User: How does this 80-residue minibinder sit on its target, an ABM domain-containing protein?

Target: MQASSLNEQQILVIASMKIKFAEQERSDFYRVTNTLIQKTIMIENPIQYTCCENINDPTDFTWNETWPSKSALDKHFSSDHVQEWLRWVQPSLIEPIKAIFVETTKTTAL

Starting binder: RLFPDDGEYFLYPIPADDDDPDLTVFIFRSEATGSFSAIIYDRSTGDTVVVDEVPDSDSFFDRLDAAVERRRERRRARRQ

Predicted structure:
């Protein structure tokens, strides 16, 4: 039985975070954020979950995520590992996180 | 339902209070509709509480304040 995969829309997320680092904090950000990424992939199995640094602005990071359903995205955002990471990164944010959420009927994995 | 509509959201992390270091609040604002919602995270219990998106922004902040205060009261009751 194909349980509801034909009736669920995938959610594309593009989120921009601008982060102010003290000198030694950048390497900590990479390490802690990679731990979040690996835990998310292992536990939640998103379709896509990456964080990219803008080569033109080293304070600017873009998250690219694709989730199989809105329920999966909601569960992800409410999870302990995401909320702990957000609590940890929050003091370093320069501005509010800007995110775009798009429901789609078809995506191509990259 | 954290993100009911497609579109752009601004996500506002609220700094942890010195009296409530384990509570984190994250407010969401929809760019398209202006609607608000929030998550309250209590790291001491692992609980999350969602304050649902509402059509009236004044009502939302009253609901958020009440929800935060309920968590603060529960935390004070657990402390010795």
């Amino acid at each position: 039985m194909q349980a509801s995969s034909l009736n669920e829309q995938q959610i594309l997320v593009i989120a921009s975070m601008k982060i102010k680092f003290a000198e030694q904090e950048r390497s900590d950000f990479y390490r802690v954020t990679n731990t979040l990424i690996q835990k998310t992939i292992m536990i939640e199995n998103p379709i896509q979950y990456t964080c990219c640094e803008n080569i033109n602005d080293p304070t600017d990071f873009t998250w690219n995520e694709t989730w199989p359903s809105k329920s999966a995205l909601d569960k992800h955002f409410s999870s302990d590992h995401v909320q702990e990471w957000l609590r940890w990164v929050q003091p370093s944010l320069i501005e509010p996180i800007k995110a775009i959420f798009v429901e789609t009927t078809k995506t191509t994995a990259l | 339902r954290l993100f009911p509509d497609d579109g752009e959201y601004f996500l506002y992390p609220i700094p942890a209070d010195d009296d409530d270091p384990d509570l984190t609040v994250f407010i969401f604002r929809s760019e398209a509709t202006g609607s608000f919602s929030a998550i309250i995270y209590d790291r001491s219990t692992g609980d999350t509480v969602v304050v649902d998106e509402v059509p009236d922004s004044d009502s939302f902040f009253d609901r958020l304040d009440a929800a935060v205060e309920r968590r603060r009261e529960r935390r004070r009751a657990r402390r010795q």

Reply: All structures and binding outcomes here are computed predictions, not measurements. The binder's first strand pairs with the target's backbone at Ile97, Ala99 and Phe101. Binder Leu11, Phe26, Phe28 and Ile39 gather around Phe77 on a target helix.

User: Is changing binder phenylalanine 3 to glutamine and glycine 7 to leucine worth pursuing?

Reply: No, predicted binding is worse. Loop residue Phe3 rested against target Phe101, and Gly7 paired with its backbone. The variant cannot be placed reliably, so the cause is unclear.

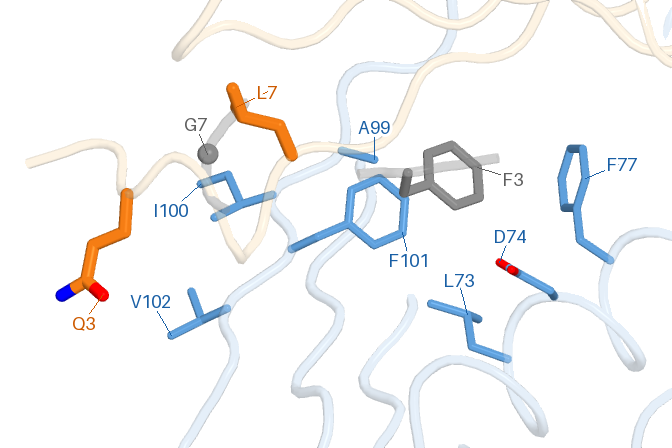
Phenylalanine 3 to glutamine and glycine 7 to leucine, overlaid on the earlier pose near target Phe101, with old side chains gray, new ones orange and target residues blue. Dashes in these pictures mark polar contacts in a single prediction; the text counts only contacts that most of the models share.

User: What do aspartate 6 to glutamate and tyrosine 9 to phenylalanine do to affinity?

Reply: They reduce predicted affinity. Asp6 lay near the like-charged target Glu103, and Tyr9 against target Phe101. Both changes are conservative, but no dependable pose emerges to explain the loss.

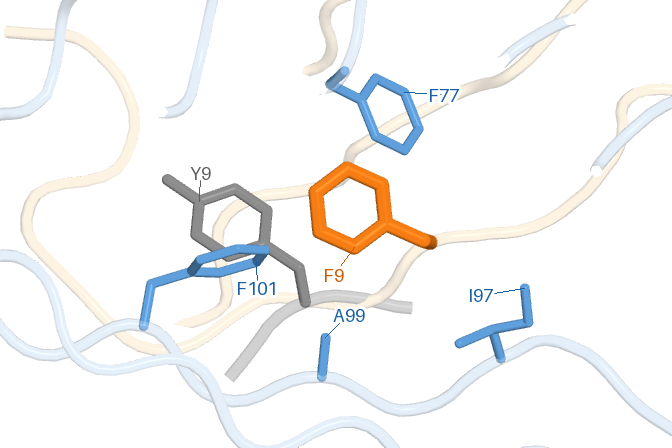
Tyrosine 9 to phenylalanine, overlaid on the earlier pose near target Ala99 and Phe101.

User: Would aspartate 6 to alanine with proline 13 to phenylalanine be an improvement?

Reply: Yes, a large predicted improvement, making this the incumbent. Ala6 touches target Glu103 without the charge repulsion. In the first strand, Pro13 met target Gln90 and Leu93, whereas the larger Phe13 covers Gln83, Leu86 and Arg87. Either change could be responsible.

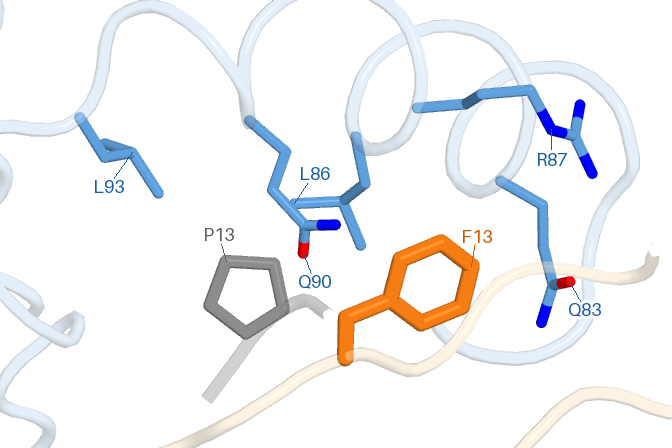
Proline 13 to phenylalanine beside target Gln83, Leu86 and Arg87.

User: Is leucine 2 to tyrosine worth pursuing?

Reply: No, it is predicted to bind far worse. Leu2, in the opening loop, leaned on target Asp74. A bulkier ring may not fit, though the variant's placement is uncertain.

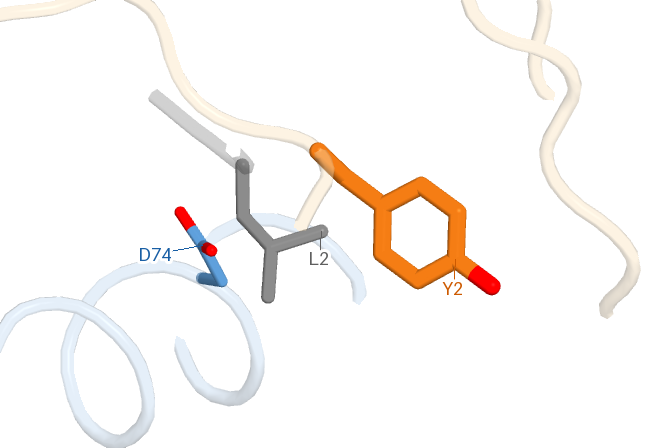
Leucine 2 to tyrosine near target Asp74.

User: How does phenylalanine 10 to aspartate affect affinity?

Reply: It raises predicted affinity and is carried forward. This first-strand position still touches target Pro96 and adds a salt bridge to Lys98, which likely explains the gain. Binder Leu2 also settles against target Ile11, Lys70 and Leu73.

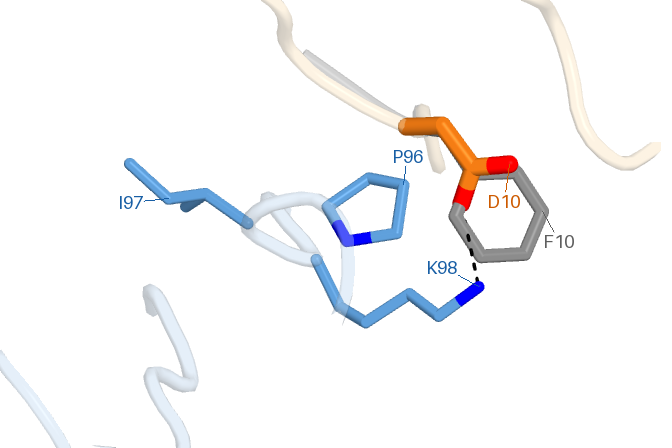
Phenylalanine 10 to aspartate beside target Pro96 and Lys98.

User: Do arginine 1 to serine and serine 37 to alanine improve on the incumbent?

Reply: No, the prediction is a large step backward. Arg1 grazed target Lys70; Ser1 hydrogen-bonds to target Asp74, and binder Leu2 loses its new contacts. Position 37, in the third strand, has no lasting contact either way.

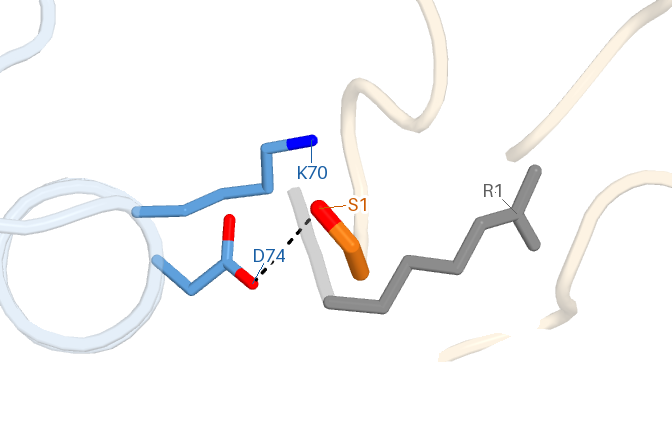
Arginine 1 to serine near target Lys70 and Asp74.

User: Is it worth combining phenylalanine 26 to leucine, isoleucine 40 to valine and threonine 48 to serine?

Reply: No, modelled binding is weaker. In the second strand, Phe26 reached target Phe77, Gln83 and Leu86, while the smaller Leu26 keeps only Phe77. Positions 40 and 48 make no steady contact here, but could still contribute.

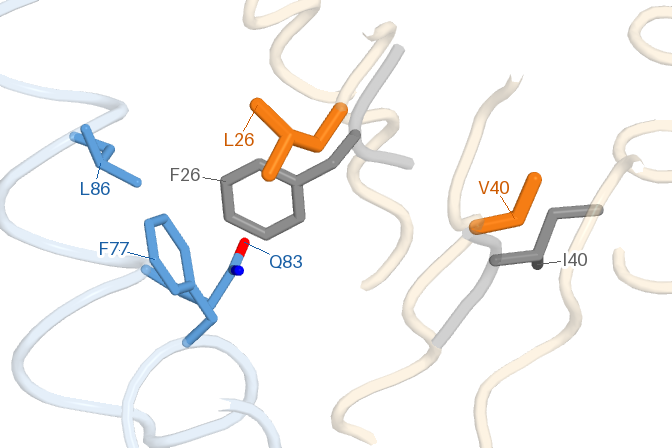
Phenylalanine 26 to leucine and isoleucine 40 to valine, with target Phe77, Gln83 and Leu86.

User: What happens to affinity with proline 4 to alanine, glutamate 8 to aspartate and leucine 11 to isoleucine?

Reply: It is predicted to fall sharply. Ala4 loses proline's contact with target Phe101, and the shorter Asp8 only brushes target Ile100. Binder Ile11 preserves the backbone pairing but trades target Phe77 for Phe101, perhaps because it branches closer to the backbone.

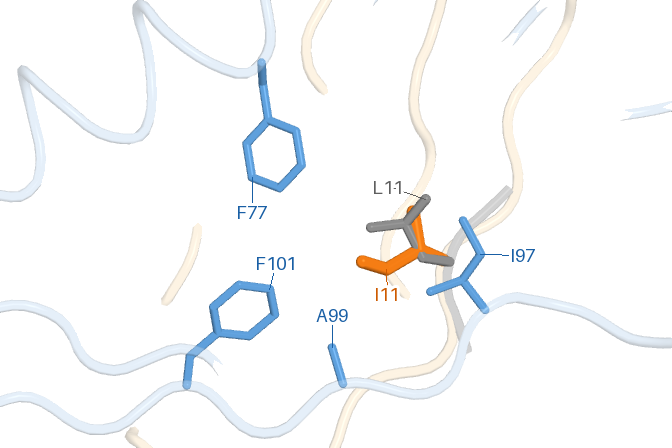
Leucine 11 to isoleucine among target Phe77, Ile97 and Phe101.

User: Are glutamate 8 to histidine and leucine 11 to lysine an improvement?

Reply: No, a large predicted setback, without a trustworthy pose. Glu8 lay against target Ile100, and Leu11 against target Phe77 and Ile97. Burying lysine's charge there would plausibly be costly.

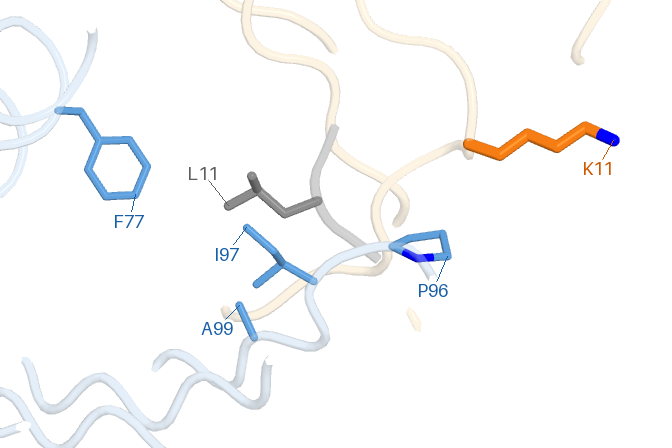
Leucine 11 to lysine, overlaid on the earlier pose near target Phe77 and Ile97.

User: Is arginine 1 to serine worth pursuing alone?

Reply: No, predicted binding is far worse. Ser1 again bonds to target Asp74 while Leu2 leaves target Ile11, Lys70 and Leu73. In this background, serine alone suffices for the loss, possibly by rearranging the loop.

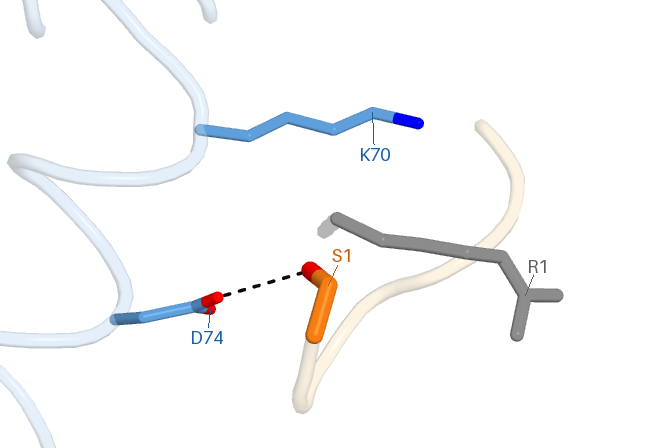
Arginine 1 to serine beside target Lys70 and Asp74.

User: What do aspartate 10 to leucine, phenylalanine 13 to proline and tyrosine 41 to phenylalanine do to affinity?

Reply: They lower computed affinity. Leu10 forfeits the salt bridge to target Lys98, and Pro13 exchanges target Gln83 for Ile97. In the third strand, Phe41 keeps target Phe77 and Ser78 and adds Asp74. The lost charge pair may matter, but is not isolated.

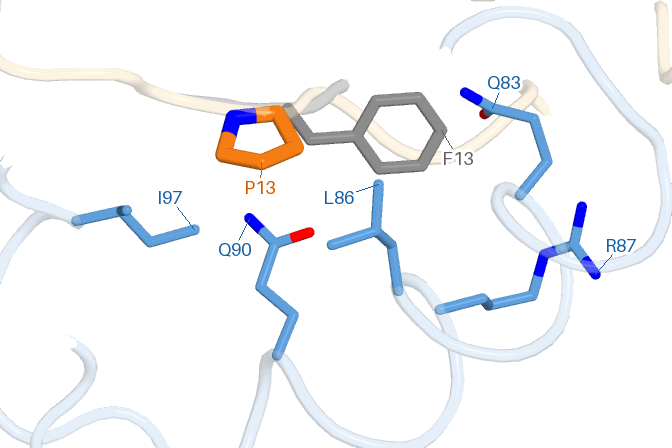
Phenylalanine 13 to proline near target Gln83, Leu86 and Ile97.

User: Does phenylalanine 28 to leucine improve on the incumbent?

Reply: No, a predicted step backward. This second-strand ring touched target Phe77 and Phe101, whereas leucine scarcely reaches Phe101. Spanning the two seems to need the larger side chain.

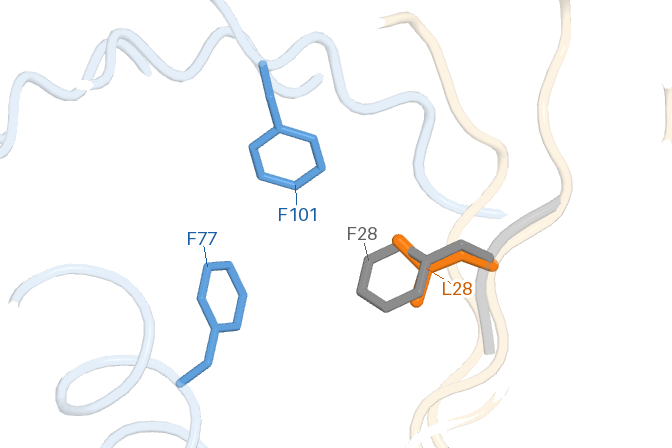
Phenylalanine 28 to leucine beside target Phe77 and Phe101.

User: Is a variant with arginine 1 to serine, phenylalanine 26 to leucine and arginine 29 to glutamate worth pursuing?

Reply: Yes, it is predicted to bind better and becomes the incumbent. Ser1 skims target Lys70 and Asp74, and Leu26 keeps target Phe77 and Leu86 but loses Gln83. Leu2 shifts again, but now Phe3 takes over target Ile11 and Lys70, which may compensate. Position 29, in the second strand, has no steady contact before or after, so the contacts do not fully explain why changes from losing variants succeed here.

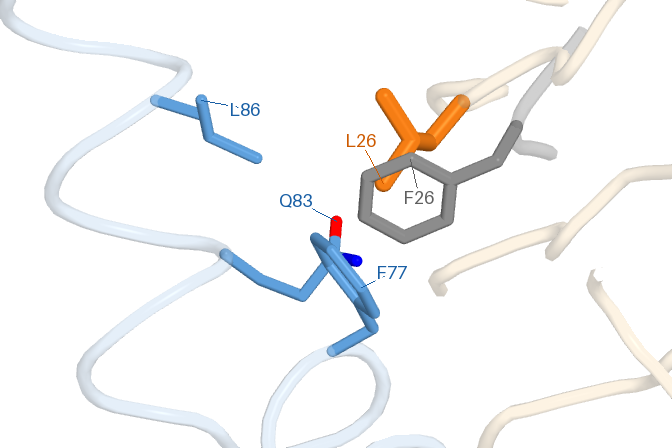
Phenylalanine 26 to leucine beside target Phe77 and Leu86.

User: How do threonine 48 to serine, aspartate 62 to alanine and glutamate 73 to alanine affect affinity?

Reply: They reduce predicted affinity. In the fourth strand, Ser48 replaces packing against target Ser78 with a hydrogen bond, and Leu2 loses target Asp74 and Phe77. Both alanines lie in the binder's helix, off the interface.

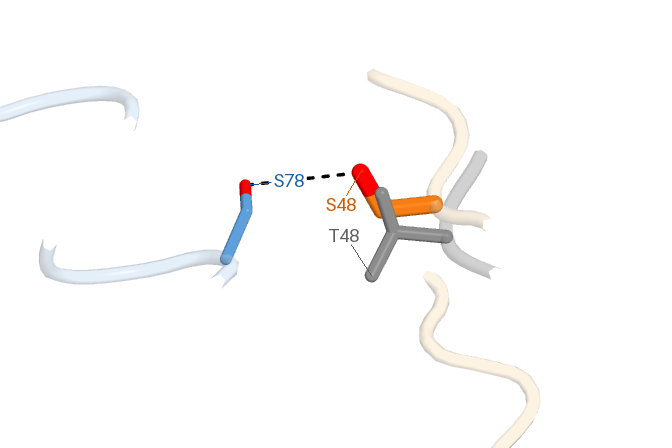
Threonine 48 to serine beside target Ser78.

User: Would serine 30 to histidine with threonine 48 to serine be an improvement?

Reply: No, modelled binding declines. Position 30, in the second strand, stays out of steady contact. Ser48 still touches target Ser78 and bonds to its backbone, but Phe3 slips off target Ile11 and Lys70, a possible cause.

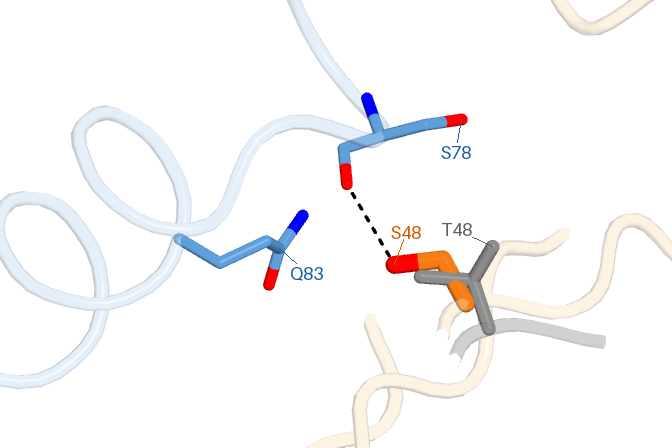
Threonine 48 to serine near target Ser78 and Gln83.

User: Are phenylalanine 3 to tyrosine and tyrosine 41 to threonine worth pursuing?

Reply: No, predicted binding is far weaker. Tyr3 packs much as Phe3 did. Tyr41, however, hydrogen-bonded to target Asp80 and Glu84, while the short Thr41 merely grazes target Ser78 and Gln83. Lost reach is a plausible, unproven explanation.

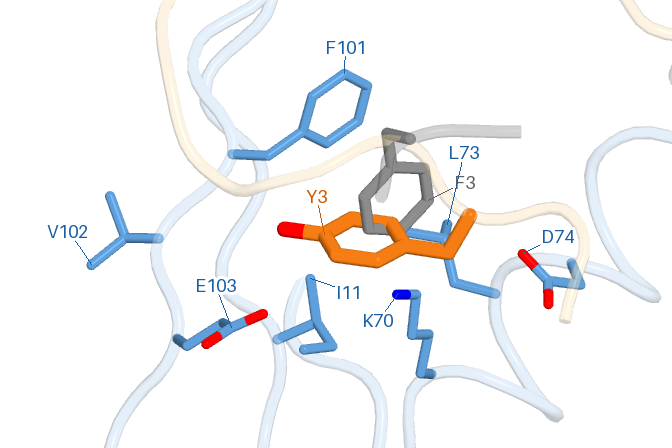
Phenylalanine 3 to tyrosine among target Ile11, Lys70, Leu73 and Phe101.

User: What do threonine 33 to serine, serine 57 to alanine and arginine 71 to glutamate do to affinity?

Reply: They leave predicted affinity about the same, so the incumbent stays. None of these loop and helix positions steadily touches the target, before or after.

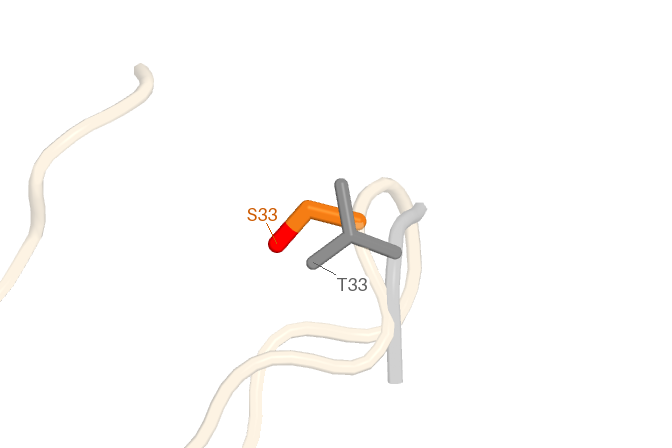
Threonine 33 to serine, with no target residue close enough to draw.

User: Which design is best overall, and what does this target want?

Reply: The best carries Ser1, Ala6, Asp10, Phe13, Leu26 and Glu29, and is predicted to bind far better than the start.

Final binder: SLFPDAGEYDLYFIPADDDDPDLTVLIFESEATGSFSAIIYDRSTGDTVVVDEVPDSDSFFDRLDAAVERRRERRRARRQ

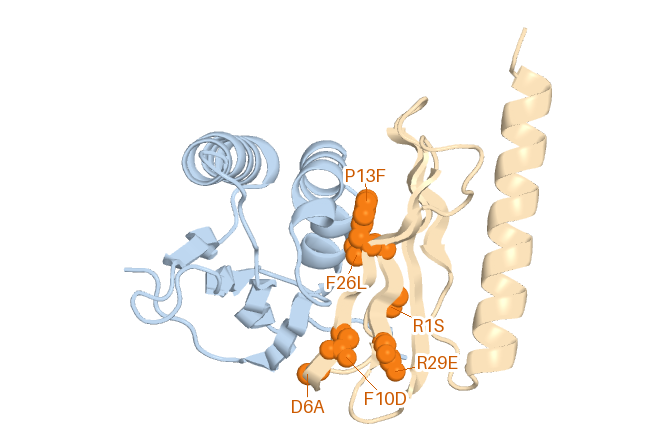
The final complex, with the target pale blue, the binder pale orange and changed side chains as orange spheres.

The predictions favor backbone pairing through binder Gly7, Tyr9 and Leu11, backed by a hydrophobic cluster of Leu11, Leu26, Phe28 and Ile39 around target Phe77. They also favor covering target Ile11, Lys70 and Leu73 with a nonpolar loop residue, here Phe3.

At the edges, they favor an acidic residue at binder position 10 for target Lys98. With less certainty, since these changes came in groups, they prefer a small neutral residue at 6 beside target Glu103, an aromatic ring at 13 against target Leu86, and tyrosine at 41 reaching target Asp80 and Glu84.

They disfavor tyrosine at binder position 2 and leucine at 28, and probably isoleucine or lysine at 11 and serine at 48. Ser1 and Leu26 are favored only together with Glu29, so neither should be assumed to help alone.